Interviewer: The target is the DUF7665 domain-containing protein from Bradyrhizobium: MTPDHAALRADIDSLTFKLGSKRGKWGLEALEFPIAYFTIAAPKREQGPKRFLLRVDCRSYPALAPTSQLWDGRTDTALSVDQRPMGRTGVLVAFTPWNACLYHPIDRIARDHWPNQFEELTWKPGSTVLTLLEIVHGLINNPDYLVSTAPDAAAALRRTLVA

The starting nanobody, numbered sequentially along its chain, is: QVQLVESGGGLVQAGDSLRLSCAASGRISKIPLLGWFRQAPGKERERVASIIVKKGETDYADSVKGRFTISRDNAKRTLYLQMNTLKPEDTAVYYCAAFEDPIKSYWGQGTQVTVSS

In silico complex, binder last:
């Protein structure tokens, strides 16, 4: 096991991760290092998914920030523009249709869009996958979140993902 | 502060083309993400197209791919939406938006596009 893989495994096995999972906030769906798939709980509503699937590329974890995107487990592809969560500001920005990543300063790829800005929101020494999961969970479970036509993550990939 | 004003909407027939413009005032040059949205009566606002200013990358809703094109003119601080092969289902109020950061977004007041059969 490489050091980056071991560091990610330690954070996933942490008490903090397990408590969040027990509280229904998130879960590990699969880990095929460097790619991790997490479920993220959505608020209970008549329409929309109960959980989102989040694909996270953890290469060189935690020295490099992860890059992540909401995922359609049925097709094994990123969510289409029409499926992404809609919101008023933060949700809208974070899940705006840009095809590579979570559009937020913490994301490895998106960070380049705000040079020398929003340093307090970036991936820093001490950041973990839990930092990312809290951000995504907080976005989706905020009054800013309006609607999504994404599939429920419980309709997982038809092909087997290795846990 | 950024102010956005849409223009170019109107009543057209199916199959027609229309070009929307979004004039920006203020410091739009540092805003990394611009987009067009629309809202039809009785429906939620939906994404139409977006452009990453620094890299020029674009993305489109499936329903408009191949028919609509987002572009911008840096010198004129204007965002465009070229809408070709319009359909009655494209009838909506169209909004341009600018996204400065995870907190700040700016929206125009909208321009009506009505496509009749």
């Amino acid at each position: 096991m490489t050091p980056d893989h071991a560091a990610l495994r330690a954070d996933i096995d942490s008490l903090t991760f397990k408590l969040g999972s027990k509280r229904g906030k998130w879960g590990l769906e699969a880990l095929e290092f460097p790619i991790a798939y997490f479920t993220i709980a959505a608020p209970k509503r008549e329409q929309g998914p109960k959980r989102f699937l989040l694909r996270v590329d953890c290469r060189s974890y935690p020295a490099l920030a992860p890059t992540s995107q909401l995922w359609d487990g049925r097709t094994d592809t990123a969510l289409s523009v029409d499926q992404r969560p809609m919101g008023r500001t933060g949700v809208l920005v974070a899940f705006t249709p840009w095809n590579a990543c979570l559009y937020h300063p913490i994301d490895r790829i998106a960070r380049d869009h705000w040079p020398n800005q929003f340093e307090e929101l970036t991936w820093k020494p001490g950041s973990t996958v839990l930092t990312l999961l809290e951000i995504v969970h907080g976005l989706i479970n905020n009054p800013d979140y309006l609607v999504s036509t994404a599939p429920d993550a419980a309709a997982a990939l038809r092909r087997t993902l290795v846990a | 502060q950024v102010q956005l004003v849409e223009s170019g909407g109107g009543l057209v027939q199916a199959g027609d083309s229309l070009r929307l413009s979004c004039a920006a005032s203020g410091r739009i040059s540092k805003i990394p993400l611009l987009g067009w949205f629309r809202q039809a009566p009785g429906k939620e606002r939906e994404r139409v197209a977006s452009i990453i200013v620094k890299k020029g990358e674009t993305d489109y809703a499936d329903s408009v791919k191949g028919r609509f094109t987002i572009s911008r003119d840096n010198a004129k601080r204007t965002l465009y939406l070229q809408m070709n092969t319009l359909k009655p289902e494209d009838t909506a109020v169209y909004y341009c938006a600018a996204f400065e950061d995870p907190i700040k977004s700016y929206w125009g007041q909208g321009t009506q596009v009505t496509v009749s059969s």

Designer: All structures and binding effects here are computed by a model, not measured.

Interviewer: What do D59N and I103L do to the binder?

Designer: D59 in CDR2 rests against target P97, and I103 in CDR3 grazes target T89. Predicted binding is reduced. Losing a charge and reshaping an aliphatic side chain are conservative changes, but the candidate has no reliable modelled placement, so the cause is unclear.

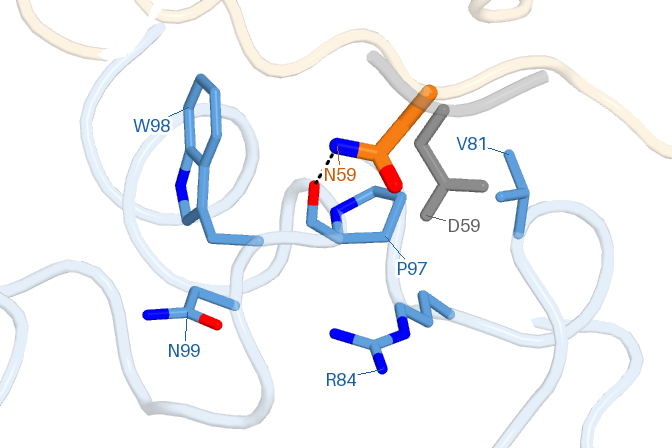
D59N is shown near target P97, W98 and N99, with the old side chain gray, the new one orange and target residues blue. Dashes in these pictures mark polar contacts in a single prediction; the description keeps to bonds found in a majority of the models.

Interviewer: What about L33Q with I52L?

Designer: L33 in CDR1 contacts target T96 and Y103, while I52 in CDR2 meets target W98, Y103 and H113. The pair is expected to reduce affinity greatly. The new geometry is uncertain, though polar glutamine may be a poor replacement for leucine beside an aromatic ring.

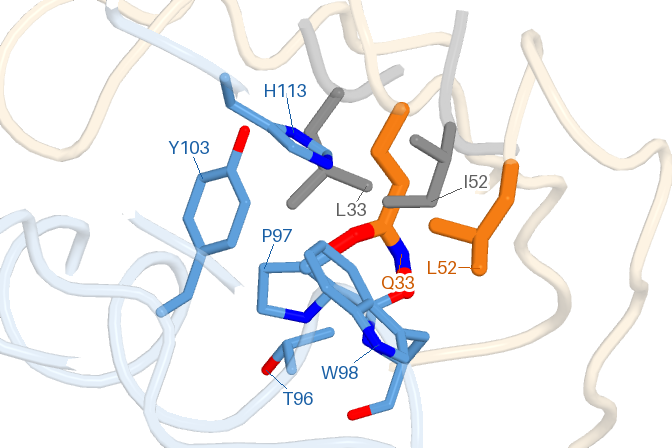
L33Q and I52L are shown with target T96, W98, Y103 and H113.

Interviewer: And two tyrosines, P32Y and D59Y?

Designer: P32 in CDR1 nestles against target Y103, H113 and W114, and D59 against target P97. Predicted binding is much weaker. No dependable complex emerges; the large rings may crowd the interface, or CDR1 may need proline's rigidity.

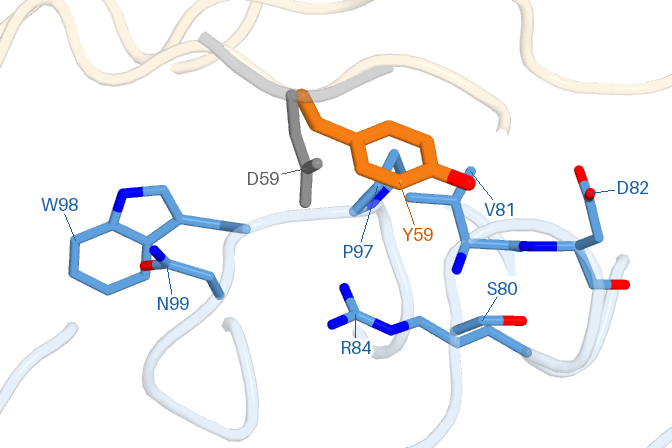
D59Y is overlaid on the earlier design's pose, near target R84, P97 and N99.

Interviewer: How do L33R and E100A fare?

Designer: L33 lies against target T96 and Y103, and the backbone of E100 in CDR3 hydrogen-bonds to target W114. This candidate is inferior by the score, and its placement is uncertain. Alanine can still make a backbone bond, so I suspect the charge introduced at a nonpolar contact.

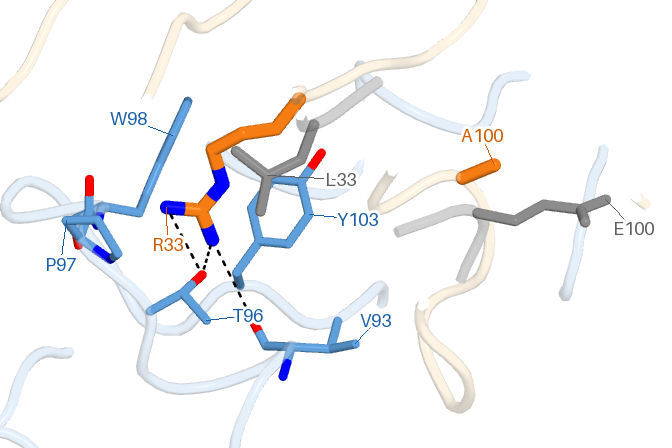
L33R and E100A appear with target T96, W98 and Y103.

Interviewer: Suppose L33Q is paired with D59S.

Designer: The original leucine touches target T96 and Y103, and the aspartate target P97. The combination is predicted to diminish binding, so the starting design remains the current lead. There is no trustworthy structure, but each polar replacement of L33 accompanies a loss, suggesting a hydrophobic preference.

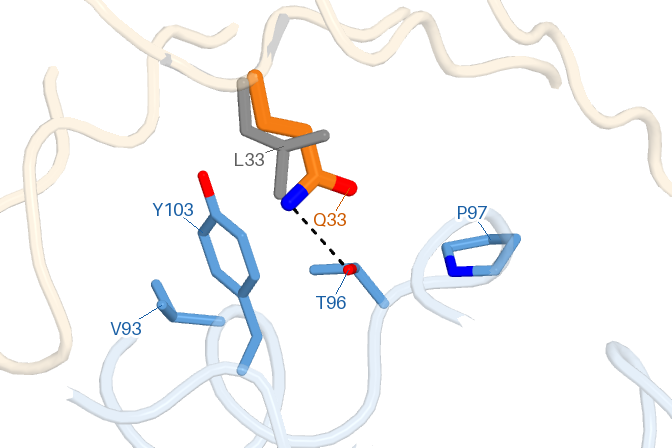
L33Q is drawn beside target V93, T96, P97 and Y103.

Interviewer: What happens with K30R and D101G?

Designer: K30 in CDR1 has no stable partner, and D101 in CDR3 leans on target F118. Predicted binding is improved, and both substitutions enter the current lead. R30 contacts and hydrogen-bonds to target Q117, while G101 only brushes target V93, W114 and F118. The gain could reflect the new bond, removal of a carboxylate from aromatic surroundings, or both.

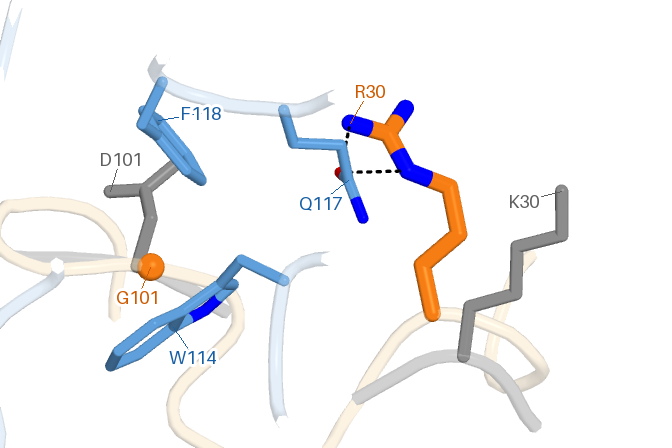
D101G and K30R are shown with target W114, Q117 and F118.

Interviewer: And I52L together with I103F?

Designer: In the current lead, I52 contacts target W98 and H113, and I103 skims target T89. The pair is expected to enhance affinity, and both are kept. L52 retains the same partners, while F103 settles against target G90, where the absent side chain may let a flat ring approach the backbone. Binder F37 gains contact with target M86 and binder P102 with target W114, although binder S105 loses its hydrogen bond to target T89.

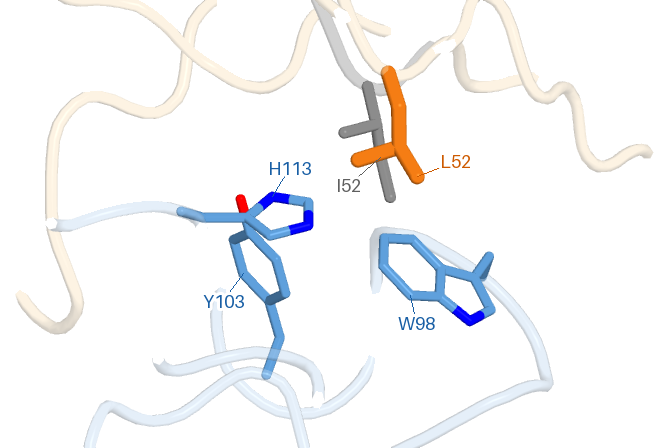
I52L appears beside target W98, Y103 and H113.

Interviewer: What follows from S50D and P102W?

Designer: S50 in CDR2 touches target P97 and hydrogen-bonds to its backbone; P102 in CDR3 fits against target P105, W114 and F118. Predicted binding is sharply reduced. With no reliable structure, I can only infer that tryptophan is too bulky, or that aspartate cannot replace serine's hydroxyl.

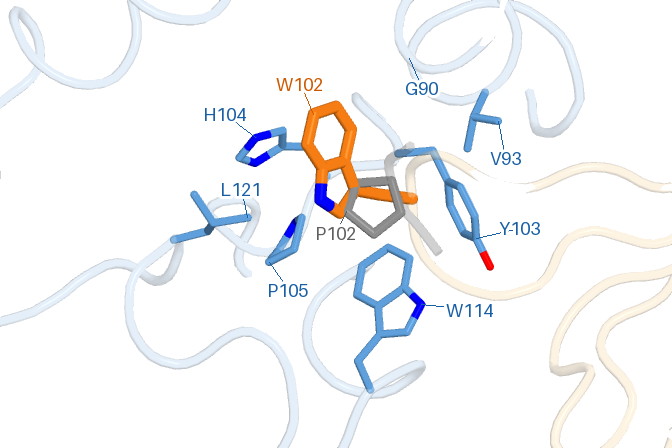
P102W is shown among target V93, Y103, P105 and W114.

Interviewer: How about G101A and F103V?

Designer: G101 lightly touches target V93, W114 and F118, and F103 covers target G90. The candidate is far inferior by the score. A101 meets target F118, but V103 scarcely reaches G90. Binder R30, F37 and F99 also lose interactions with target Q117, M86 and L92, respectively, suggesting that the altered CDR3 shifts the wider interface.

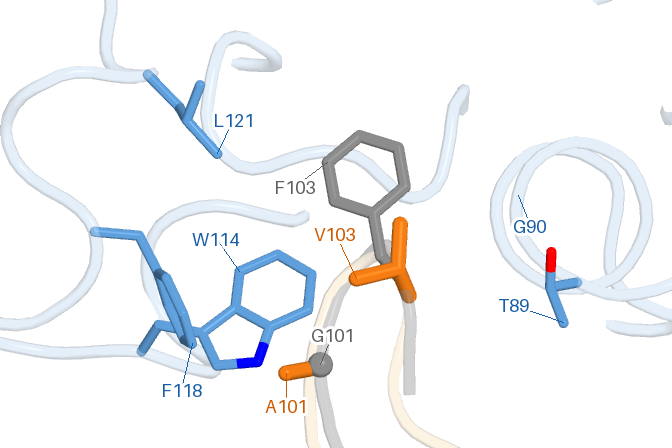
G101A and F103V are drawn with target G90, W114 and F118.

Interviewer: And G101E with F103W at those positions?

Designer: Again, the glycine grazes target V93, W114 and F118, and the phenylalanine rests on target G90. These substitutions are predicted to diminish binding greatly. E101 contacts target F118, and W103 target G90 and L139. Binder P102 gains a backbone hydrogen bond to target G90 but leaves target W114. A carboxylate beside F118, or a loop displaced by tryptophan, may outweigh the added contacts.

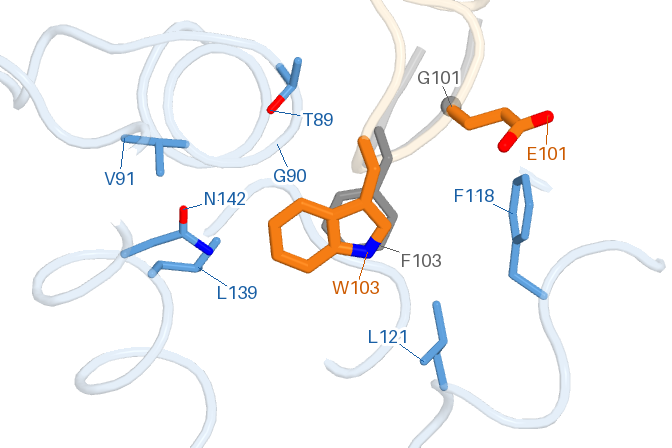
F103W and G101E appear with target G90, F118 and L139.

Interviewer: What does S105V do alone?

Designer: S105 in CDR3 has no persistent target contact at this point. Valine is predicted to boost binding and joins the current lead. It meets target L92, plausibly extending the hydrophobic cover of that leucine. The benefit belongs to this substitution, and comes despite binder S50 losing its hydrogen bond to target P97.

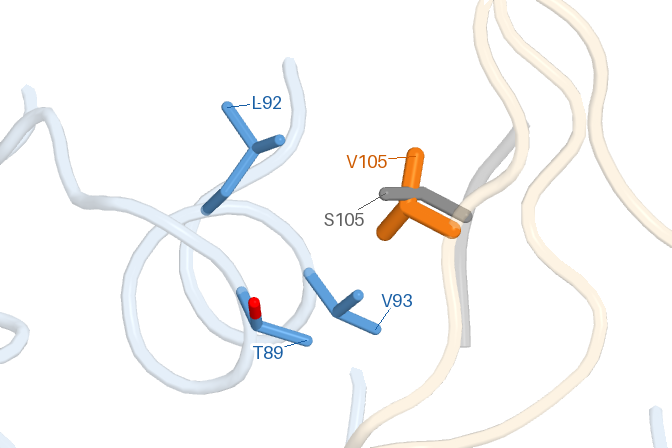
S105V is shown near target T89, L92 and V93.

Interviewer: What about F99Y with G101A?

Designer: F99 in CDR3 sits against target L92, V93 and T96, while G101 skims target V93, W114 and F118. Predicted binding is far weaker. A101 contacts F118, but Y99 hardly engages phenylalanine's former partners. Binder F37 loses target M86, and binder R47 its bond to the target F95 backbone. The hydroxyl may suit this largely nonpolar patch poorly, though alanine could also be responsible.

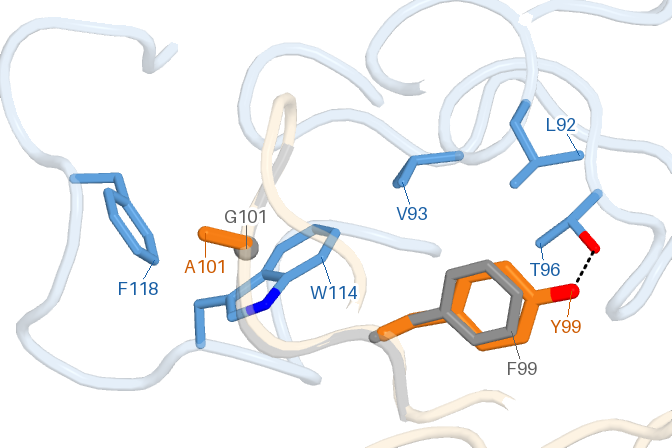
F99Y and G101A are drawn with target L92, V93, T96 and F118.

Interviewer: How do L52M, P102F and V105T compare with the current lead?

Designer: L52 contacts target W98 and H113, P102 target P105 and F118, and V105 target L92. Together they are expected to reduce affinity substantially. M52 keeps its partners, but F102 relocates to target G90, A94, H104 and L139, and binder F103 loses G90. The more polar T105 only brushes target L92 and V93. A rearranged CDR3 and poorer hydrophobic contact are plausible causes.

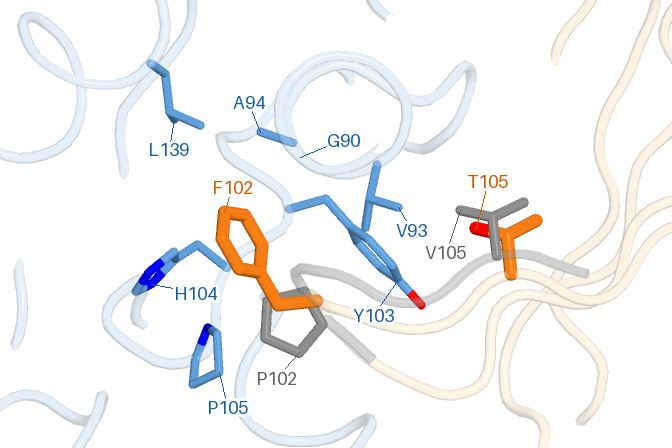
P102F and V105T appear with target G90, A94, H104 and L139.

Interviewer: And F99L with P102R?

Designer: F99 lies on target L92, V93 and T96, and P102 on target P105 and F118. Predicted binding is greatly reduced. L99 preserves its contacts, whereas R102 trades proline's for a backbone hydrogen bond to target G90, which binder F103 no longer covers. Binder P32 and L52 gain contact with target Y103, but that apparently cannot make up for proline's compact fit.

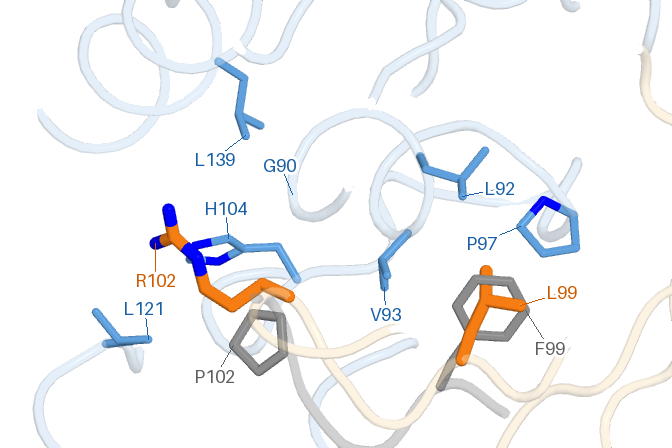
P102R and F99L are shown with target G90, L92 and V93.

Interviewer: What comes of S50G, G101S and F103Y?

Designer: S50 touches target P97, G101 grazes target V93, W114 and F118, and F103 rests on target G90. Predicted binding is stronger, so all three are carried forward. G50 keeps only faint contact with P97, S101 meets target F118, and binder Y103 moves to target F118 and L121. Binder D59 also gains target N99, and binder F99 target P97. Better coverage of F118 may help, but no substitution can be credited alone.

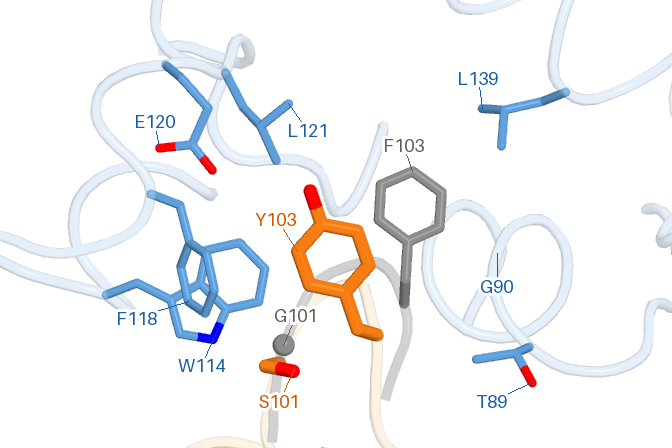
F103Y and G101S are drawn with target G90, W114, F118 and L121.

Interviewer: What about Y103M in the binder?

Designer: That tyrosine contacts target F118 and L121. Predicted binding is essentially unchanged, and the current lead keeps tyrosine. M103 merely brushes target T89, and binder P102 loses target L121. The contacts do not explain the tie, which suggests the tyrosine's packing is dispensable.

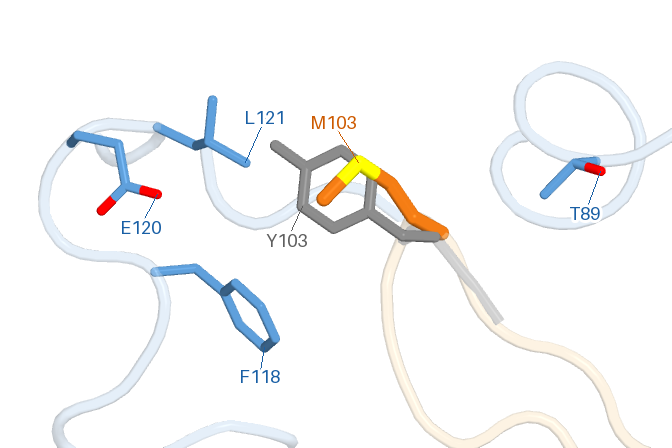
Binder Y103M appears with target T89, F118 and L121.

Interviewer: Which design is best overall?

Designer: The one carrying K30R, S50G, I52L, D101S, I103Y and S105V, which is far superior to the start by the score: QVQLVESGGGLVQAGDSLRLSCAASGRISRIPLLGWFRQAPGKERERVAGILVKKGETDYADSVKGRFTISRDNAKRTLYLQMNTLKPEDTAVYYCAAFESPYKVYWGQGTQVTVSS

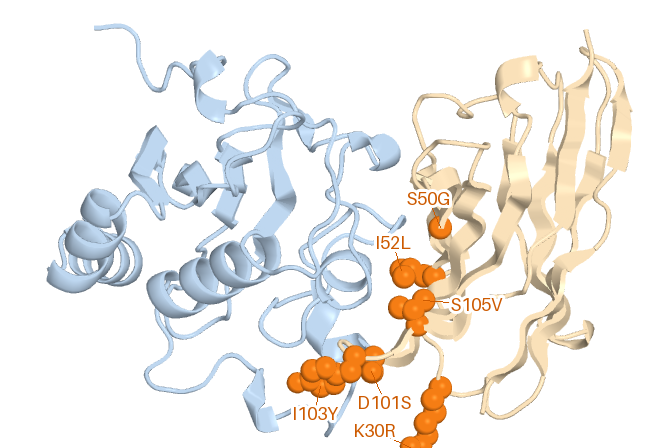
The final complex shows the target in pale blue, the binder in pale orange and the side chains that differ from the start as orange spheres.

Interviewer: So what does this target want from a binder?

Designer: The predictions favor hydrophobic cover of target L92 by binder F37, F99, V105 and W107, with V105 the only gain isolated by a single substitution. They also favor a compact proline at binder 102 against target P105, W114, F118 and L121, and aliphatic side chains at binder 33 and 52 beside target W98.

Hydrogen bonds complement this packing: framework R47 bonds to the backbone of target R84, P85 and F95, binder E57 to target W98, binder D59 to the target N99 backbone, and the binder E100 backbone to target W114. R47 and E57 are never varied, so their importance is inferred from structure.

At binder 101, glycine and serine appear in favored candidates, while 103 accommodates phenylalanine, tyrosine or methionine. The predictions argue against polar residues at 33, bulky ones at 102, acids or alanine at 101, and replacing P32, D59 or F99, although each of those warnings rests on combined substitutions.